Q: The target is the L-rhamnose operon regulatory protein RhaS, with this sequence: MLGVLGPQIVRELLYYVLRGSCGASLQELVNRHTHFSQIAKALRRIENQYAENLNVEQLAYEVNMSVSAFHHNFKAVTNTSPLQYVKSYRLHKARLLMVHDGLKASTAAIRVGYESASQFSREFKRLFGITPSDEIARLRDNSAIMQG

The starting minibinder is: SKLLEELKQQIKDLKEFLDSYAKRIEELSEEIENGDDDGKGGDEYFSYIKSPLKTYDKMTDDFVKTYQEYLEEQAQ

The predicted pose of the binder on its target:
């Protein structure tokens, strides 16, 4: 009876053999690639919209992951959590706005998505070791020294 | 075949890229969790996390193209 079903079975066996000899390595790479690409898409979304209220469930949905898988793969790629990543990104952007563009601390906080100036100051100090106001004062003192 | 050998090499290159990326991110991420007093750790981390993505995109585009050619060759 192999003669009647032979062509279909041979085709399926060739598919499995080719998948097996190249496909095992390909499968592993496709899995790693898929997760890395999905997280890269999320990172680009954060870069463009970090100042908005970003919802982790929405980010996971946009990259075709469950929330649990998103947290796991995000940490595997970035070595931090989605919420911590956004917080750190906002604080570093705010510092750049203050340092390079001369924005006031309150304006920088609003620009990067903080609704509470007190929360911004606490989180800024926790990350950078000084308050936003003291950072600006330090930069002005350094500028005066360089000019003097 | 020639295409199969190319796919194997591209798989090796992509794995090495991903491994190198993960190692570098681990090193840099230690500098952004706490105590980033001058912001330099964060500047380096956020610069690096994005910088190799264009190269990776090109590598994966090349892989997909070679794989599609391989499948077409197998279907003849």
């Amino acid at each position: 009876m192999l003669g009647v079903l032979g062509p279909q079975i041979v085709r399926e066996l060739l598919y499995y053999v080719l998948r097996g000899s190249c496909g095992a390595s390909l499968q592993e790479l496709v899995n790693r690639h898929t997760h890395f690409s999905q997280i890269a898409k999320a990172l680009r979304r954060i870069e463009n919209q970090y100042a908005e209220n970003l919802n982790v469930e929405q980010l996971a949905y946009e990259v075709n992951m469950s929330v649990s898988a998103f947290h796991h793969n995000f940490k595997a790629v970035t070595n931090t959590s989605p919420l911590q990543y956004v917080k750190s990104y906002r604080l570093h952007k705010a510092r750049l706005l203050m340092v390079h563009d001369g924005l006031k601390a309150s304006t920088a906080a609003i620009r990067v998505g903080y609704e509470s100036a007190s929360q911004f100051s606490r989180e800024f100090k926790r990350l950078f070791g000084i308050t936003p106001s003291d950072e600006i004062a330090r930069l002005r003192d350094n500028s005066a020294i360089m000019q003097g | 075949s020639k295409l199969l050998e190319e796919l194997k090499q591209q798989i090796k290159d992509l794995k090495e890229f991903l491994d190198s990326y993960a190692k570098r991110i681990e090193e840099l991420s230690e500098e952004i969790e706490n105590g980033d007093d001058d912001g330099k750790g964060g500047d380096e981390y956020f610069s690096y996390i994005k910088s190799p993505l264009k190269t990776y995109d090109k590598m994966t585009d090349d892989f997909v193209k070679t794989y599609q050619e391989y499948l077409e060759e197998q279907a003849q």

A: All structures and binding outcomes here are computed predictions, not measurements.

Q: Is binding up, down or flat after F to Y at position 46?

A: Down, in the prediction. Either ring, on the binder's second helix, lies against target Y85, S88, Y89 and H92, and binder Y56 gains target S37. These contacts don't explain the drop, though the added hydroxyl may be costly to bury. The start remains the running best.

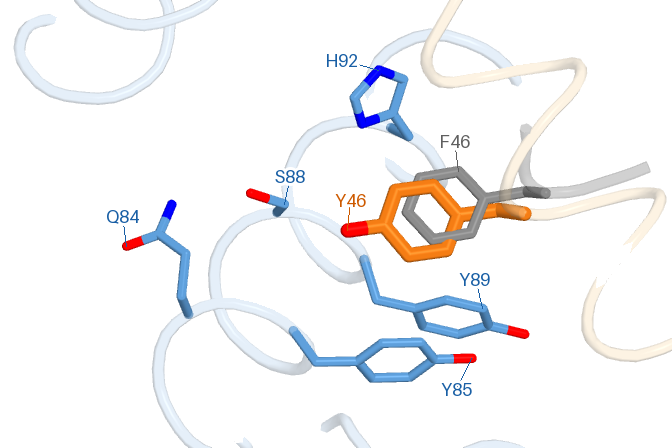
F to Y at position 46, with the old side chain gray, the new one orange, and target Y85, S88, Y89 and H92 blue. Dashes in these pictures mark polar contacts in a single prediction; the description keeps to bonds found in a majority of the models.

Q: How does G to Y at position 42 rate: helps, hurts or neutral?

A: It is predicted to help. Glycine in the second helix only grazes target H92, whereas tyrosine reaches target S88, L127 and F128, probably covering a hydrophobic patch. This design becomes the running best.

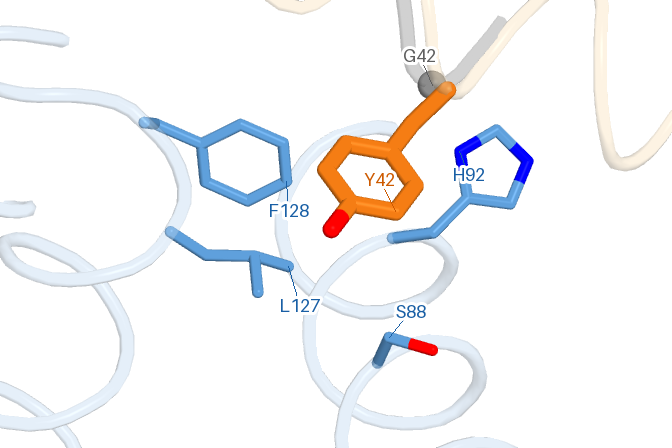
G to Y at position 42, with target S88, H92, L127 and F128.

Q: Would V to I at position 64 hurt how the binder sticks?

A: No, no real effect is expected. Both side chains rest against target I9, and the extra carbon finds no new partner. Valine stays.

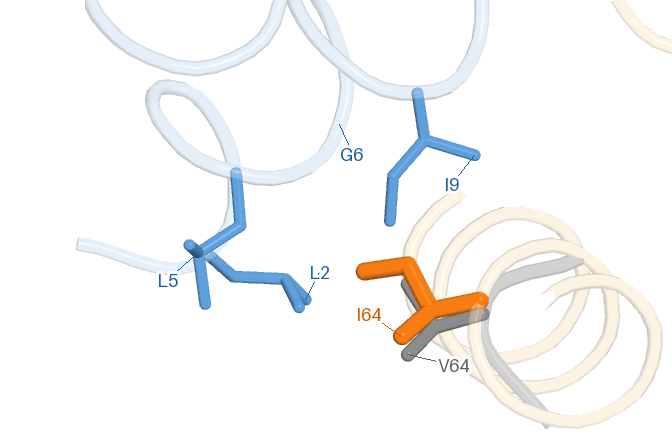
V to I at position 64, the old binder overlaid on the new pose, with target L2 and I9.

Q: Up, down or flat for F to Q at position 46?

A: Predicted binding is far down. Glutamine hydrogen-bonds to target Y85 and still meets Y89, but gives up S88 and H92. The pose shifts, and despite some new contacts elsewhere, binder Y42 leaves target L127 and F128. With tyrosine also worse, this site seems to prefer a purely nonpolar ring, so phenylalanine stays.

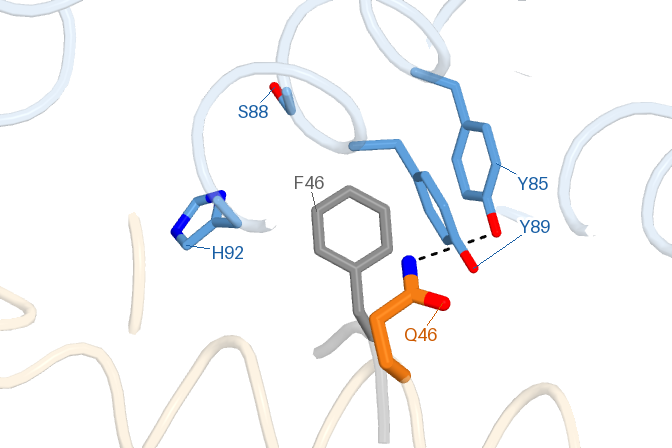
F to Q at position 46, with target Y85, S88, Y89 and H92.

Q: Does L to A at position 18 help, hurt or do neither?

A: It hurts modelled binding and is dropped. This first-helix leucine lies against target R32 and F36, with a backbone hydrogen bond to R32. Alanine, presumably too short, holds no lasting contact, and the salt bridge from binder D57 to target R44 also goes.

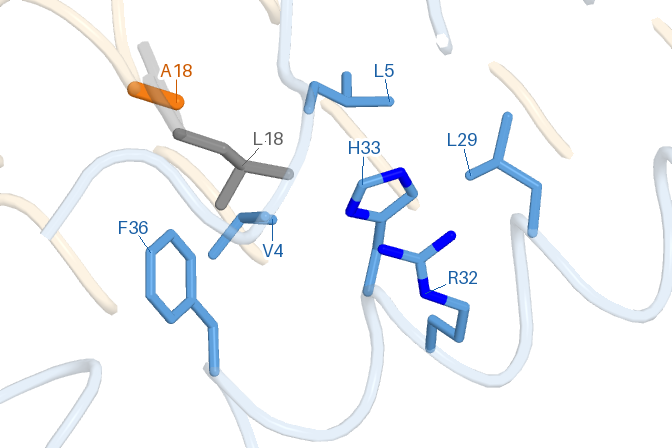
L to A at position 18, with target R32, H33 and F36.

Q: Would it hurt to combine D to N at position 19, Y to R at position 21 and D to P at position 36?

A: Yes, it's predicted to hurt. Position 19 trades its salt bridge with target R32 for a hydrogen bond, and arginine replaces an aromatic ring against target F36. In the binder's loop, proline loses a faint contact with target L127 and F128. No single replacement can be blamed, and none is kept.

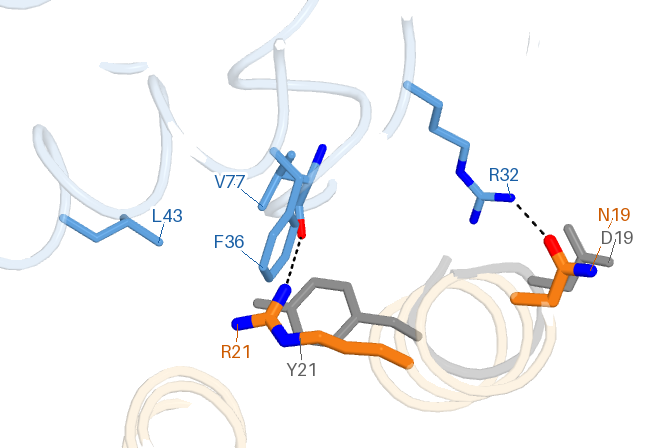
Y to R at position 21 and D to N at position 19, with target R32 and F36.

Q: Where does binding go with E to K at position 6, D to E at position 19 and T to M at position 60?

A: Down, by the prediction. Position 6 engages the target in neither form. Glutamate at 19 keeps the charge but loses the salt bridge to target R32, while methionine sits more fully against target H33. The lost bridge may matter, but it isn't isolated here. The running best is unchanged.

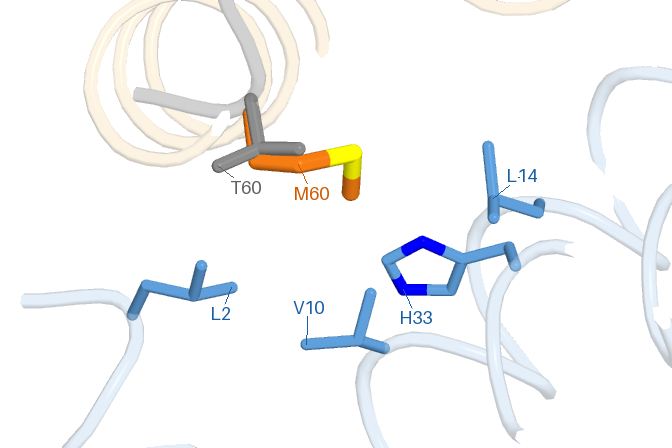
T to M at position 60, with target V10, L14 and H33.

Q: How do K to L at position 8, D to K at position 38 and F to M at position 63 rate together?

A: They help predicted binding. Leucine reaches target V17, where lysine had no stable partner. Position 38 exchanges a backbone hydrogen bond to target R95 for contact with F128, and methionine keeps target L13 while adding V10. Binder I11 also settles against target L13, L14 and L18. Broader hydrophobic coverage is a plausible cause, though the credit is shared. All three enter the running best.

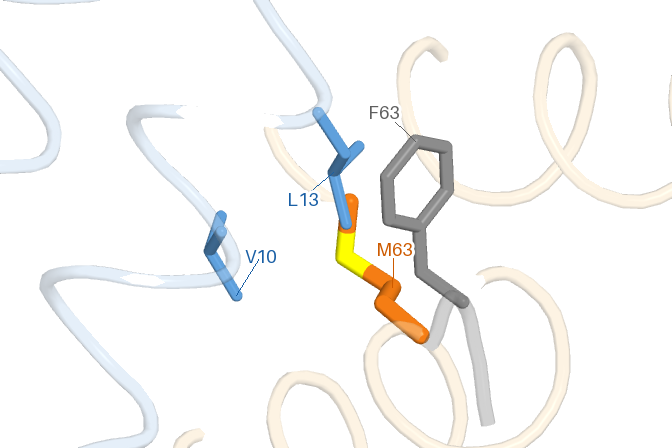
F to M at position 63, with target V10 and L13.

Q: Would Y to I at position 67 hurt?

A: Yes, it's predicted to hurt badly. Tyrosine, late in the second helix, spans target I9, E12, L13 and Y16 and hydrogen-bonds to E12. With isoleucine the binder cannot be placed reliably, perhaps for want of the ring's reach and its hydroxyl. Tyrosine stays.

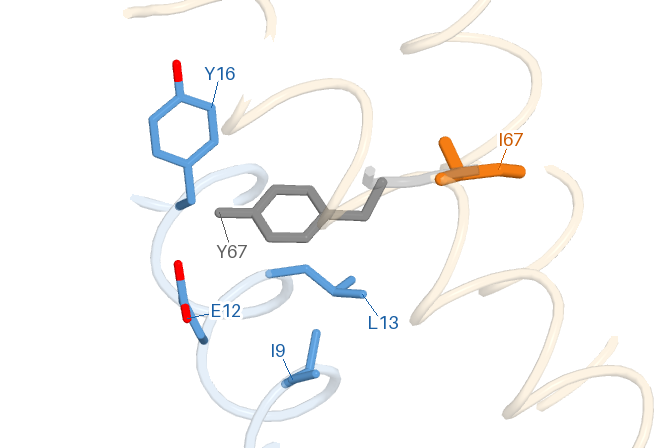
Y to I at position 67, overlaid on the earlier pose, with target I9, E12, L13 and Y16.

Q: Is binding up, down or flat after K to R at position 50?

A: Flat, as modelled. Either positive side chain forms a salt bridge with target E47, and lysine is retained.

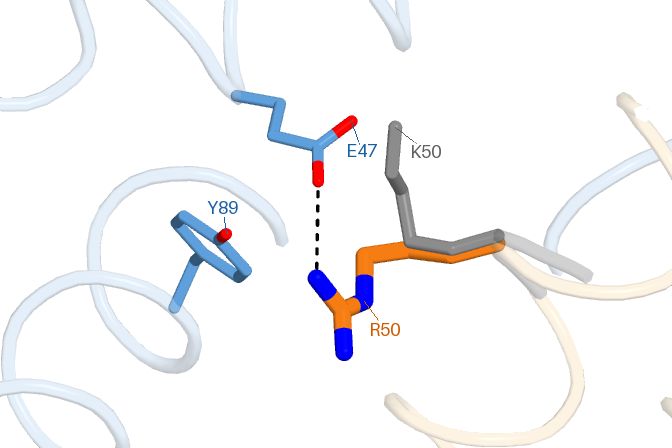
K to R at position 50, with target E47 and Y89.

Q: Is P to S at position 52 helpful, harmful or neutral?

A: Helpful, in the prediction, and it joins the running best. Neither residue has a lasting target contact. Elsewhere, binder Y21 gains a hydrogen bond to the backbone of target V77, while binder I49 and K50 lose some packing. The contacts offer no clear explanation, but removing a proline may relieve strain in the second helix.

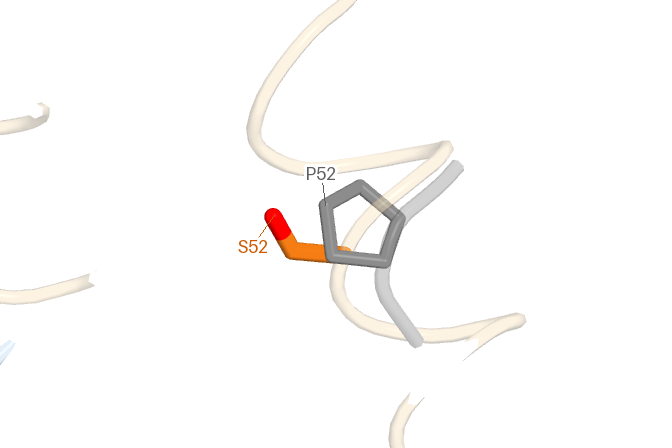
P to S at position 52, with no target residue near enough to draw.

Q: Would L to W at position 7, K to M at position 38 and D to Y at position 57 hurt?

A: Yes, a large loss is predicted, and the set is dropped. Beforehand, binder L7 skims target V17, K38 rests on target F128, and D57 forms a salt bridge with target R44. Afterwards no dependable bound arrangement emerges. Added bulk or the lost charge pair could be responsible.

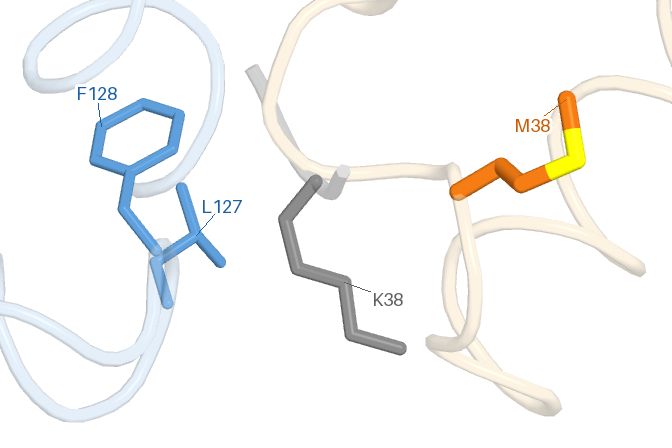
K to M at position 38, overlaid on the earlier pose, with target L127 and F128.

Q: Up, down or flat for L to A at position 4?

A: Predicted binding is flat. Alanine gives up leucine's contact with target V17, and binder I11 loses target L13 and L18, so this end of the first helix appears to have some slack. Leucine stays.

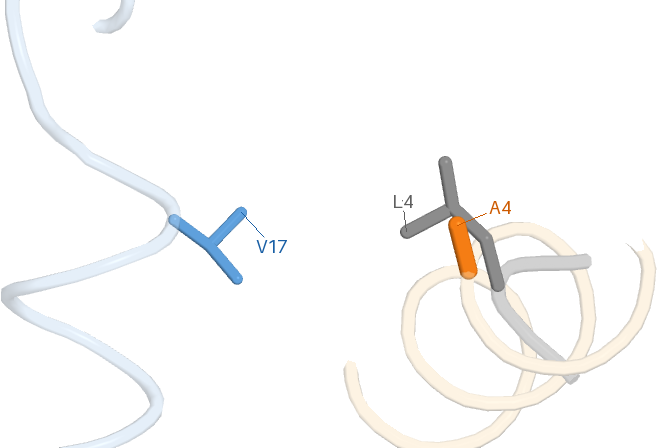
L to A at position 4, with target V17.

Q: With serine now at position 52, how does K to R at position 50 rate?

A: Neutral again in the prediction, so lysine remains. This time arginine only brushes target E47 instead of forming lysine's salt bridge, which suggests that the bridge contributes little.

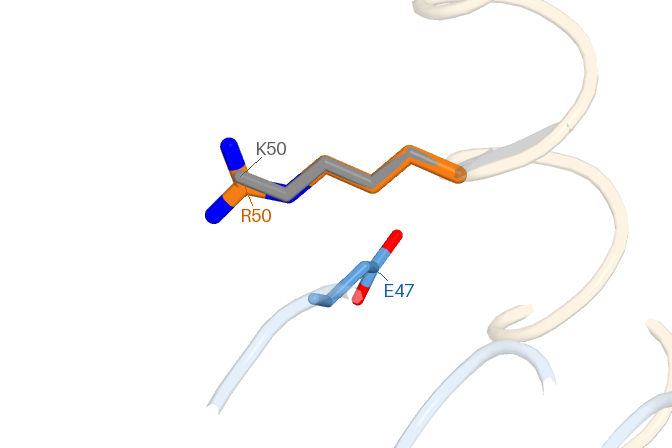
K to R at position 50, with target E47.

Q: Would D to S at position 19 weaken binding?

A: No, little change is expected. The salt bridge to target R32 becomes a hydrogen bond, and binder K15 no longer sits close to that like-charged arginine, which may compensate. Aspartate is retained.

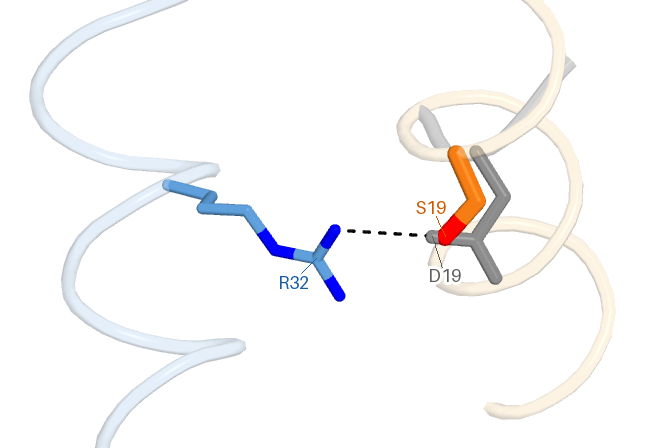
D to S at position 19, with target R32.

Q: Does binding rise, fall or hold after K to A at position 38?

A: It holds, as computed. Alanine meets target F128 just as lysine does, so the long, charged side chain seems dispensable. The running best keeps lysine.

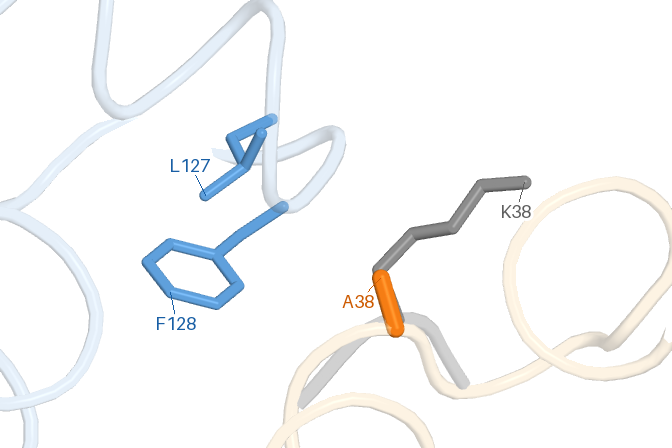
K to A at position 38, with target L127 and F128.

Q: Do I to R at position 25, S to Y at position 29 and Y to F at position 56 help, hurt or neither?

A: Together they are predicted to be neutral. Isoleucine touches target T78, while arginine covers V77 through N79, hydrogen-bonding to N79 and the backbone of A76 and V77. Position 29 keeps contact with target N79, and position 56 with target H33, but both lose their hydrogen bonding. Gains and losses may cancel, and none is carried forward.

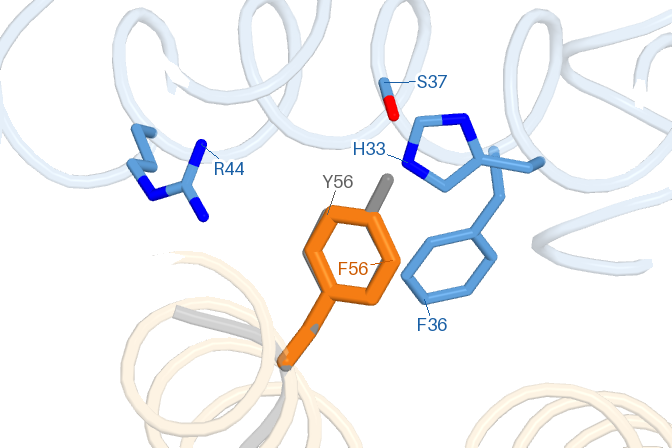
Y to F at position 56, with target H33, F36 and S37.

Q: Would D to L at position 57 hurt?

A: Yes, severely, according to the prediction. Leucine cannot replace the salt bridge to target R44, and the binder's placement becomes uncertain. Since this replacement comes alone, it points to an important role for the aspartate, which stays.

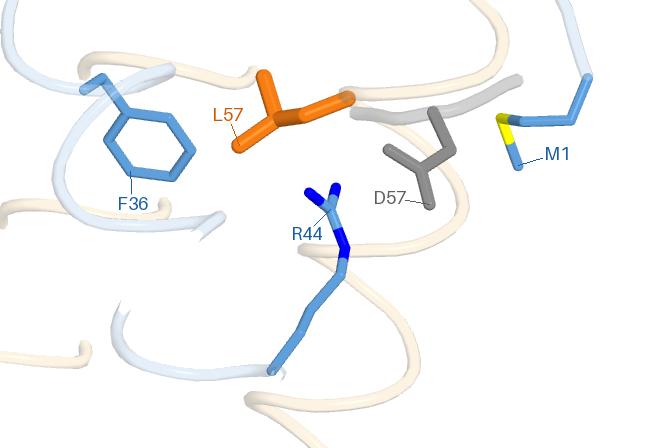
D to L at position 57, overlaid on the earlier pose, with target F36 and R44.

Q: Up, down or flat for L to F at position 18, G to W at position 39 and L to W at position 53?

A: Far down in predicted binding, with no trustworthy pose. In the running best, binder L18 lies against target R32 and F36, G39 grazes target R95 and F128, and L53 nestles among target F36, A40 and L43. Larger rings may crowd these sites, but their effects can't be separated. None is kept.

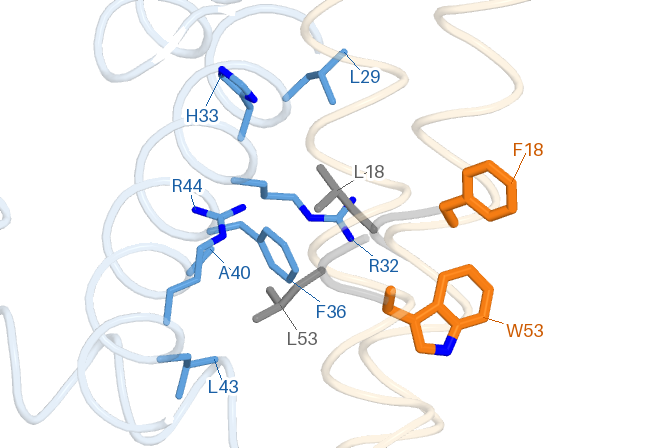
L to F at position 18 and L to W at position 53, overlaid on the earlier pose, with target R32, F36, A40 and L43.

Q: Which design is best overall?

A: The one carrying K to L at position 8, D to K at position 38, G to Y at position 42, P to S at position 52 and F to M at position 63. It is predicted to bind far better than the start, with a confidently modelled interface.

Its sequence is: SKLLEELLQQIKDLKEFLDSYAKRIEELSEEIENGDDKGKGYDEYFSYIKSSLKTYDKMTDDMVKTYQEYLEEQAQ

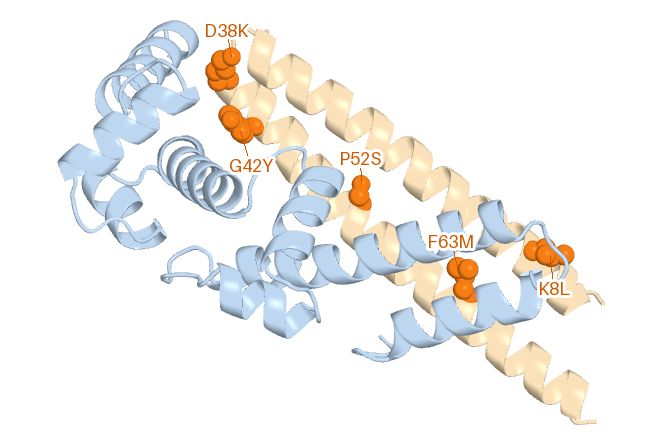
The final complex, with the target pale blue, the binder pale orange and side chains that differ from the start as orange spheres.

Q: What does this target want from a binder?

A: The predictions favor aromatic anchors along the binder's second helix: Y42 against target L127 and F128, F46 among target Y85, S88, Y89 and H92, and Y67 across target I9, L13 and Y16. Between these patches, they favor binder L18 against target R32 and F36, and an acidic D57 paired with target R44. Serine is preferred to proline at binder position 52. Binder L8, K38 and M63 are favored as a set, with the two nonpolar residues covering target V10, L13 and V17.

Binder positions 4, 19, 38, 50 and 64 tolerate the single replacements tried. The predictions argue against adding polarity at 46, shrinking 18 or 67, making 57 hydrophobic, or putting large rings at 18, 39 and 53 together.